Side-chain changes in a nanobody designed against bothropstoxin-I

This site on the basic phospholipase A2 homolog bothropstoxin-I poses a mixed chemical problem: positively charged side chains, aromatic and aliphatic groups, and exposed loop backbone lie side by side, and a binder must accommodate them together.

Target sequence: MRTLWIMAVLLVGVEGSLFELGKMILQETGKNPAKSYGAYGCNCGVLGRGKPKDATDRCCYVHKCCYKKLTGCDPKKDRYSYSWKDKTIVCGENNPCLKELCECDKAVAICLRENLGTYNKKYRYHLKPFCKKADPC

Starting nanobody sequence: DVQLVESGGGLVQAGGSLRLSCAASGFTLSNSQTYWGRQAPGKGREWVSGIDSDGDDTAYASSVKGRFTISRDNAKNTLYLQMNNLKPEDTALYYCAKIGHDDDPKIYWGQGTQVTVSS

Predicted structure:
Amino acid sequence: MRTLWIMAVLLVGVEGSLFELGKMILQETGKNPAKSYGAYGCNCGVLGRGKPKDATDRCCYVHKCCYKKLTGCDPKKDRYSYSWKDKTIVCGENNPCLKELCECDKAVAICLRENLGTYNKKYRYHLKPFCKKADPC
Amino acid sequence: DVQLVESGGGLVQAGGSLRLSCAASGFTLSNSQTYWGRQAPGKGREWVSGIDSDGDDTAYASSVKGRFTISRDNAKNTLYLQMNNLKPEDTALYYCAKIGHDDDPKIYWGQGTQVTVSS
């Protein structure tokens, strides 16, 4: 009860489609999205991009590059619909930009799950001064 | 228990050099982000230099870049700060610190070692 309530309050307090992203990450990985990915490496959870530390961090790097292609919607303001069918994220009825946003979020959630085998706690709370400049998208 | 013990401070003339050491216990340097900070009398704490958990990436405050070098010896579990071309404004209590321990993001730091640079 308390854990579900805390998760609901955190998701309600999150701006825009970060709510959906967090839920997708939980569904795919089984991990707490804020704790496990909120400050991981150079690209997960931070606003900028950096040279990825590992495969998990590269998932987030690609995700941020995916967001840069969006035109006509804003992850900080907008929400989209999706469903969880047969253990698969299915992006629902959305306008074209919101569909792209949903697909960006789906892709990173799957990528994070696929790379759980090399996830390393030493990259939690990684500081930005230790990040080298990323290549261009 | 996490412990950080600094040594190597002292009095040095401007233009001189010192090497600081930070002996770590209760954790492994190769699994932690660590850094050197300093606090001059009557001033707030200043971040000086850091090294990531891999040992591959280092960072420096602009005021010390090119003069100070951070390094570590994993076998001795010891962090170092080589300070060259010291200036009177480098006078401070120097301390080492680690970021996080297990799932806790708390910062741990030592008591520090005094560096005094005379003109």

All structures and effects on binding described here are computed, and none is measured in a laboratory. Numbering is sequential along each chain and follows no antibody scheme. Every change is made in the binder, and each variant is compared with its parent sequence, the best design so far.

Against the target, T34L with D54F makes for a far worse predicted binder. In the parent, CDR2 residue D54 forms salt bridges with target K53 and K122 and a hydrogen bond to target Y123, whereas T34 in CDR1 has no steady contact. The variant cannot be placed reliably. Phenylalanine can form neither kind of bond, a plausible cause, although T34L may contribute.

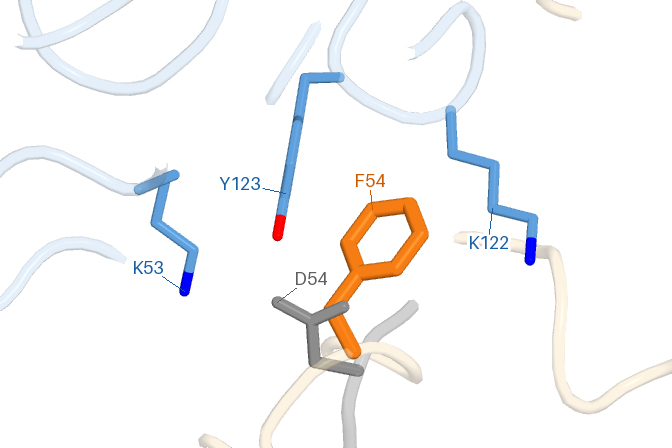
D54F beside target K53, K122 and Y123, with the old side chain gray, the new one orange and target residues blue. Throughout, dashed lines are the polar contacts of just the one model drawn; the description keeps to bonds found in a majority of the models.

Prediction places D56N, D57Y and D103N together below the parent sequence. Binder D57 in CDR2 pairs with target K53 and K132, and D103 in CDR3 with target K35 and R124; binder D56 has no steady partner. The variant's pose is uncertain, but removing three negative charges probably lessens attraction to this basic surface.

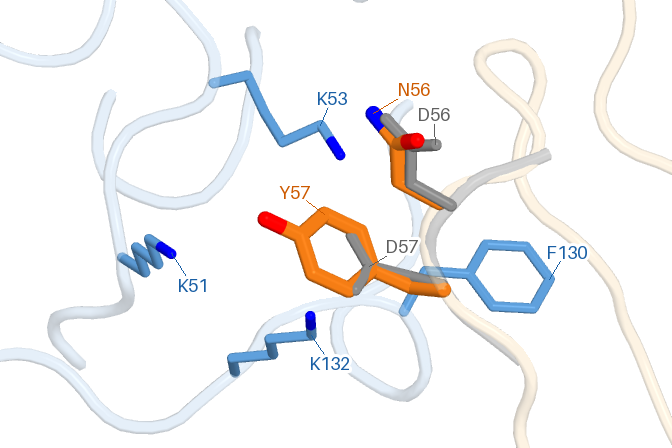
D57Y and D56N, overlaid on the earlier pose, near target K51, K53, F130 and K132.

The variant carrying S53A and I99V is computed to be roughly neutral for binding. Alanine in CDR2 still rests on target K122, and valine in CDR3 on target L127, suggesting that the smaller side chains suffice here. The parent sequence is retained.

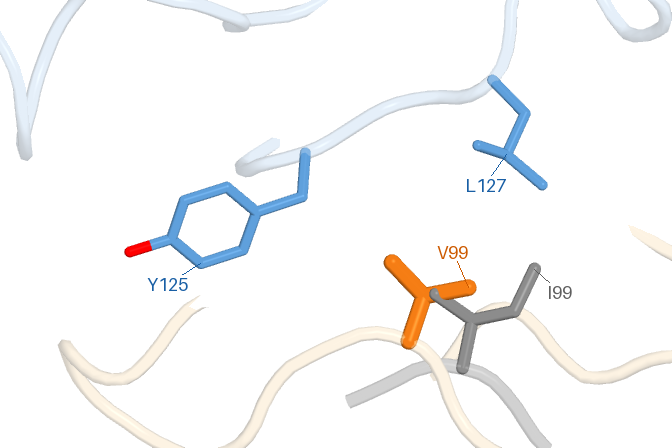
I99V beside target Y125 and L127.

For G50L, D52M and D54Q, all in CDR2, the predicted binding outlook is strongly negative. In the parent, D52 and D54 both pair with target K53, and G50 grazes target F130. No dependable pose emerges, perhaps because methionine and glutamine lack charge or because leucine crowds the ring.

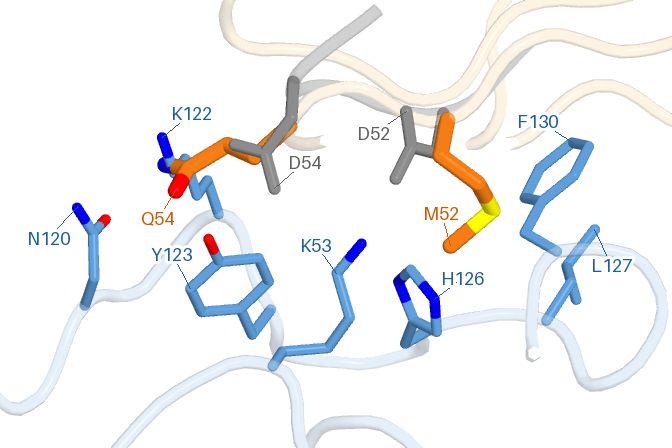
D54Q and D52M, overlaid on the earlier pose, near target K53, K122, Y123 and F130.

G100D with H101N is a predicted improvement. Neither CDR3 position previously holds a steady contact. Now N101 packs on target K121, hydrogen-bonds to its backbone and makes a backbone hydrogen bond to target R124, while D100 only brushes target Y125. Binder D102 gains a backbone hydrogen bond to target Y125, and D103 loses its salt bridge to target K35. The added bonds appear to outweigh that loss, and both changes are carried forward.

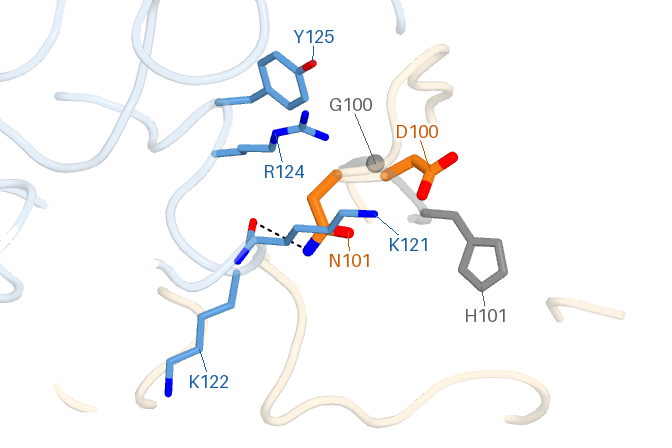
H101N and G100D near target K121, K122, R124 and Y125, with the old binder overlaid on the new pose.

If D57Y, I99V and N101H are made, binding is expected to be much poorer. The complex becomes uncertain. Since I99V is tolerated earlier, the likelier causes are losing the carboxylate that pairs with target K53 and K132 and the asparagine that bonds to target K121.

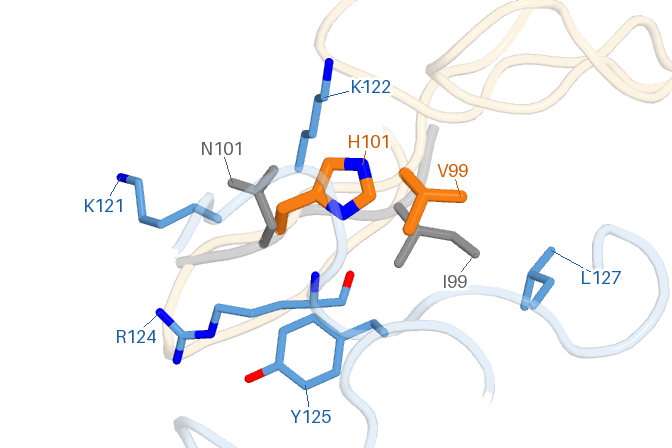
N101H and I99V near target K121, R124, Y125 and L127.

G50Y, I51V and I99V make for a far worse predicted binder. Parent residues G50 and I51 only skim target F130, and I99 lies against target L127. With no reliable pose, the cause is unclear, though tyrosine may be too large for position 50.

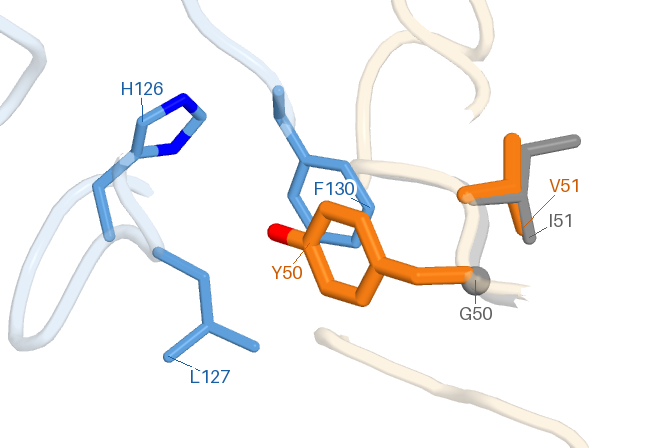
G50Y and I51V, overlaid on the earlier pose, near target H126, L127 and F130.

Modelling places S53A, D57R and N101Y far below the parent sequence. No clear binding geometry results. Arginine brings positive charge where aspartate pairs with target K53 and K132, suggesting repulsion, and tyrosine replaces the amide that engages target K121. S53A, beside target K122, is tolerated earlier.

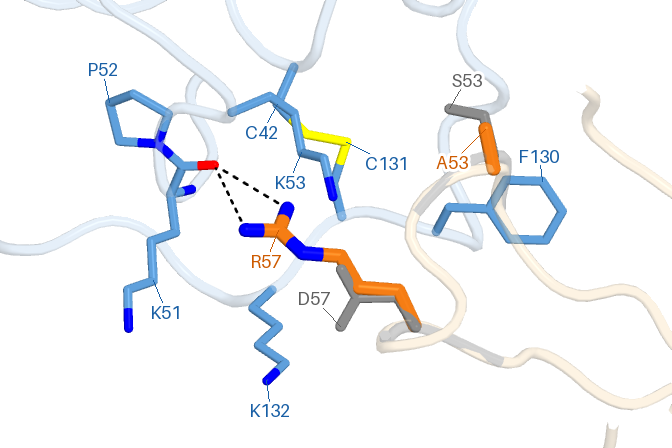
D57R and S53A with target K53, F130 and K132.

The variant carrying I51V, D54I and D102Y is computed to be strongly destabilizing for binding. I54 still packs on target Y123 but loses the hydrogen bond to it and the salt bridges to target K53 and K122. Binder Y102 lacks the backbone bond to target Y125, and V51 remains marginal. New contacts, from binder N31 to target K122 and binder W47 to target P129, apparently fail to compensate.

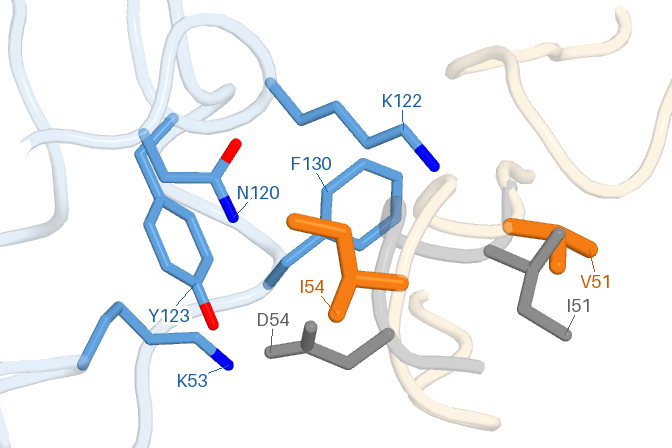
D54I and I51V near target K53, K122, Y123 and F130.

For D52L, N101R and P105E, the modelled binding outlook is strongly negative. The parent residues engage target K53, K121 and Y125, respectively, and the variant has no trustworthy placement. A lost salt bridge, an arginine among basic residues and a charge replacing proline's nonpolar ring could each contribute.

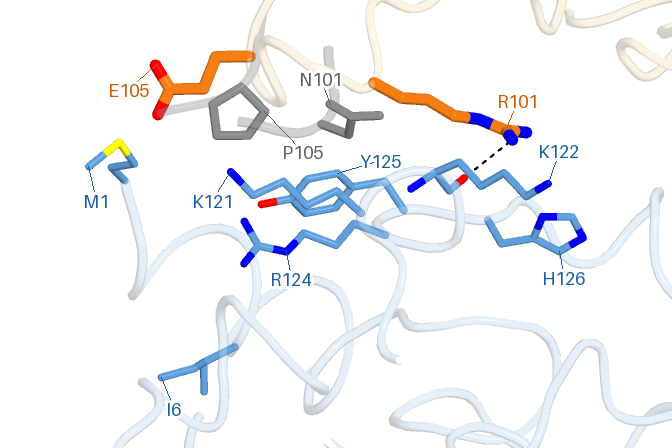
N101R and P105E near target K121, K122, R124 and Y125.

N31D, S32Y and I107T together are a predicted improvement. In CDR1, position 31 still only grazes target K122 and position 32 still has no steady contact; in CDR3, position 107 gives up faint contacts with target M1 and T3. These contacts do not explain the gain, although extra negative charge may help. All three changes are carried forward.

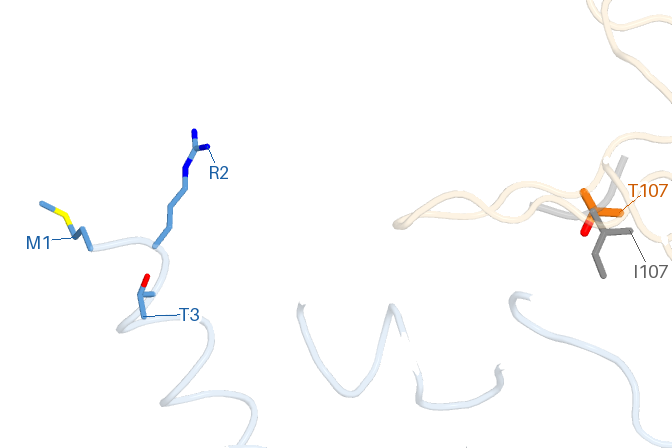
I107T near target M1, R2 and T3.

If L29I, G50A and A59L are made, binding is expected to be better. In CDR2, A50 packs on target F130, which glycine only skims, and L59 keeps alanine's contacts with target P129 and F130. I29 in CDR1 stays out of steady contact, and binder Q33 ceases to pack on target F130. Fuller nonpolar cover of that ring may explain the gain, and all three changes join the parent sequence.

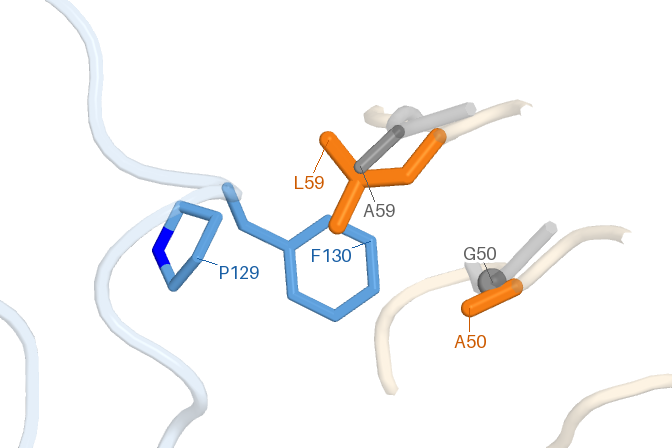
A59L and G50A beside target P129 and F130.

S53A, N101H and P105F make for a worse predicted binder. In this parent, S53 and N101 hydrogen-bond to the backbone of target K122 and K121, respectively; their replacements pack there without those bonds. F105 still meets target Y125, but binder D102 loses its backbone bond to that residue. Packing seems a poor substitute for these hydrogen bonds.

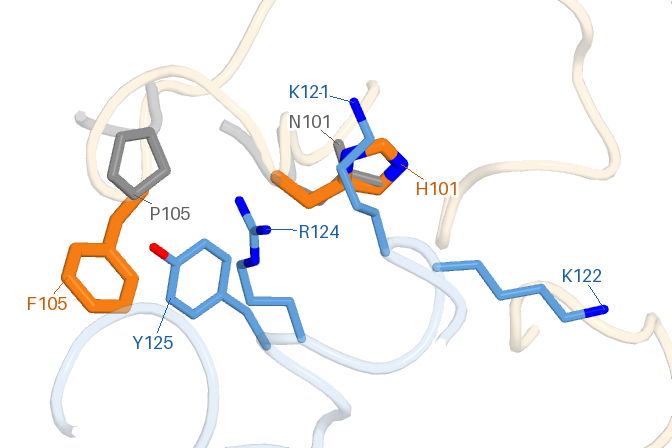
N101H and P105F near target K121, K122, R124 and Y125.

Prediction places S53P, N101H and P105Y far below the parent sequence. All three positions keep packing contacts, but the same hydrogen bonds disappear, as does the salt bridge from binder D103 to target R124. That further loss may explain the larger decline, despite new packing of binder Q33 on target L127 and F130.

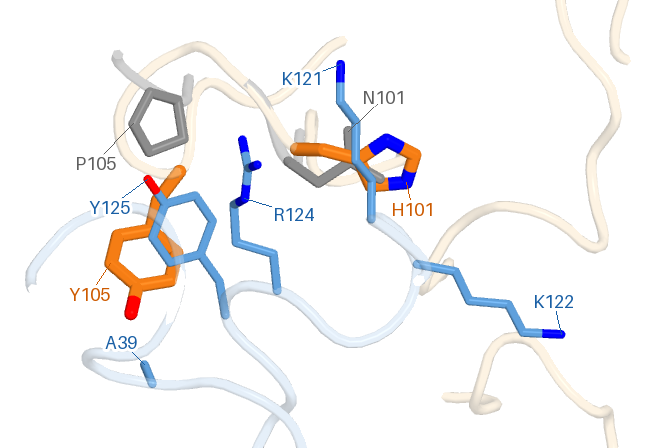
N101H and P105Y near target K121, K122, R124 and Y125.

The variant carrying A50D, D52N and D102T is computed to be strongly destabilizing for binding. In the parent, D52 pairs with target K53, and D102 now pairs with target K121. The variant's pose is unresolved; neutralizing both acids and putting a charge beside the nonpolar target F130 are plausible causes.

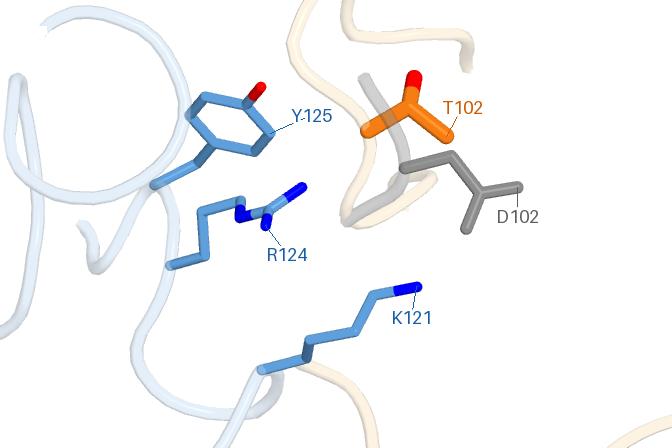
D102T, overlaid on the earlier pose, near target K121, R124 and Y125.

For S53Q, N101E and P105V, the predicted binding outlook is strongly negative. No convincing complex forms in the model. Longer side chains may fail to reproduce the bonds of binder S53 and N101 to the target backbone, and valine may loosen the loop at target Y125. Added negative charge does not appear sufficient.

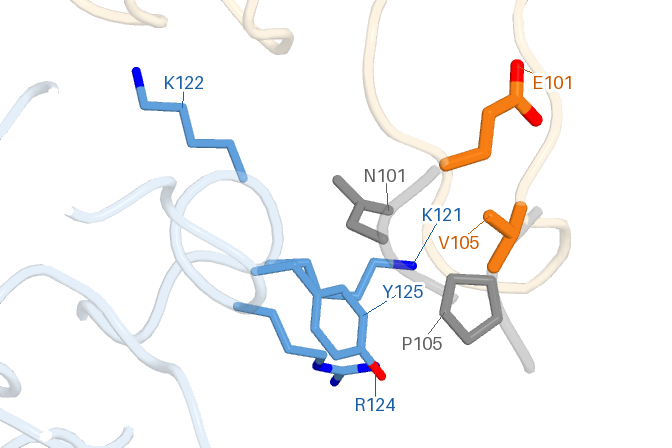
N101E and P105V near target K121, K122, R124 and Y125.

Q33Y, D52Y and L59Y together are a large predicted impairment. In the parent, CDR1 residue Q33 hydrogen-bonds to the backbone of target Y125 and L127, D52 pairs with target K53, and L59 covers target P129 and F130. The variant cannot be positioned with confidence, possibly because three tyrosines crowd the site while removing polar anchors.

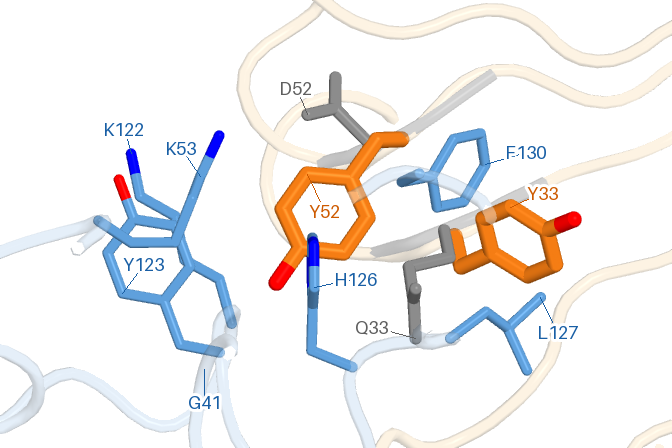
D52Y and Q33Y, overlaid on the earlier pose, near target K53, H126, L127 and F130.

The best design overall carries L29I, N31D, S32Y, G50A, A59L, G100D, H101N and I107T. It has a confidently modelled interface and is predicted to bind far better than the starting nanobody.

Final sequence: DVQLVESGGGLVQAGGSLRLSCAASGFTISDYQTYWGRQAPGKGREWVSAIDSDGDDTLYASSVKGRFTISRDNAKNTLYLQMNNLKPEDTALYYCAKIDNDDDPKTYWGQGTQVTVSS

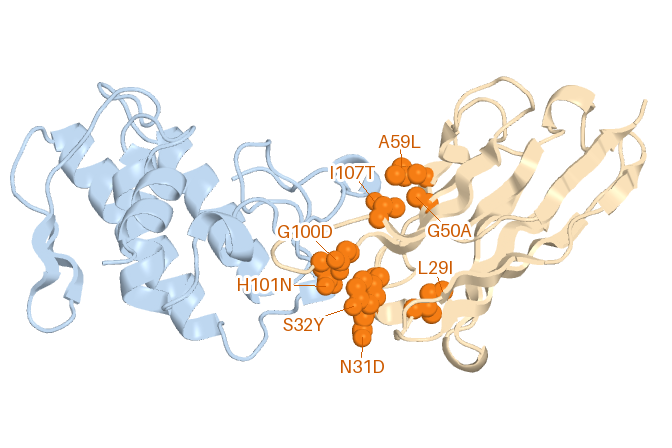
The final complex, with the target pale blue, the binder pale orange and side chains that differ from the start as orange spheres.

Because every variant combines changes, preferences at single positions are inferences. The predictions favor aspartates at binder positions 52, 54 and 57, facing target K53, K122 and K132, and at 102 and 103, facing target K121 and R124. They favor neutral polar side chains that bond to the target backbone, namely binder Q33, S53 and N101. Modest nonpolar groups complete the interface: binder A50 and L59 at target F130, isoleucine or valine at 99 against target L127, and P105 on target Y125. The predictions disfavor removing the paired acids, introducing arginine near the target's lysines, replacing binder N101 or P105, and putting a bulky or charged side chain at position 50.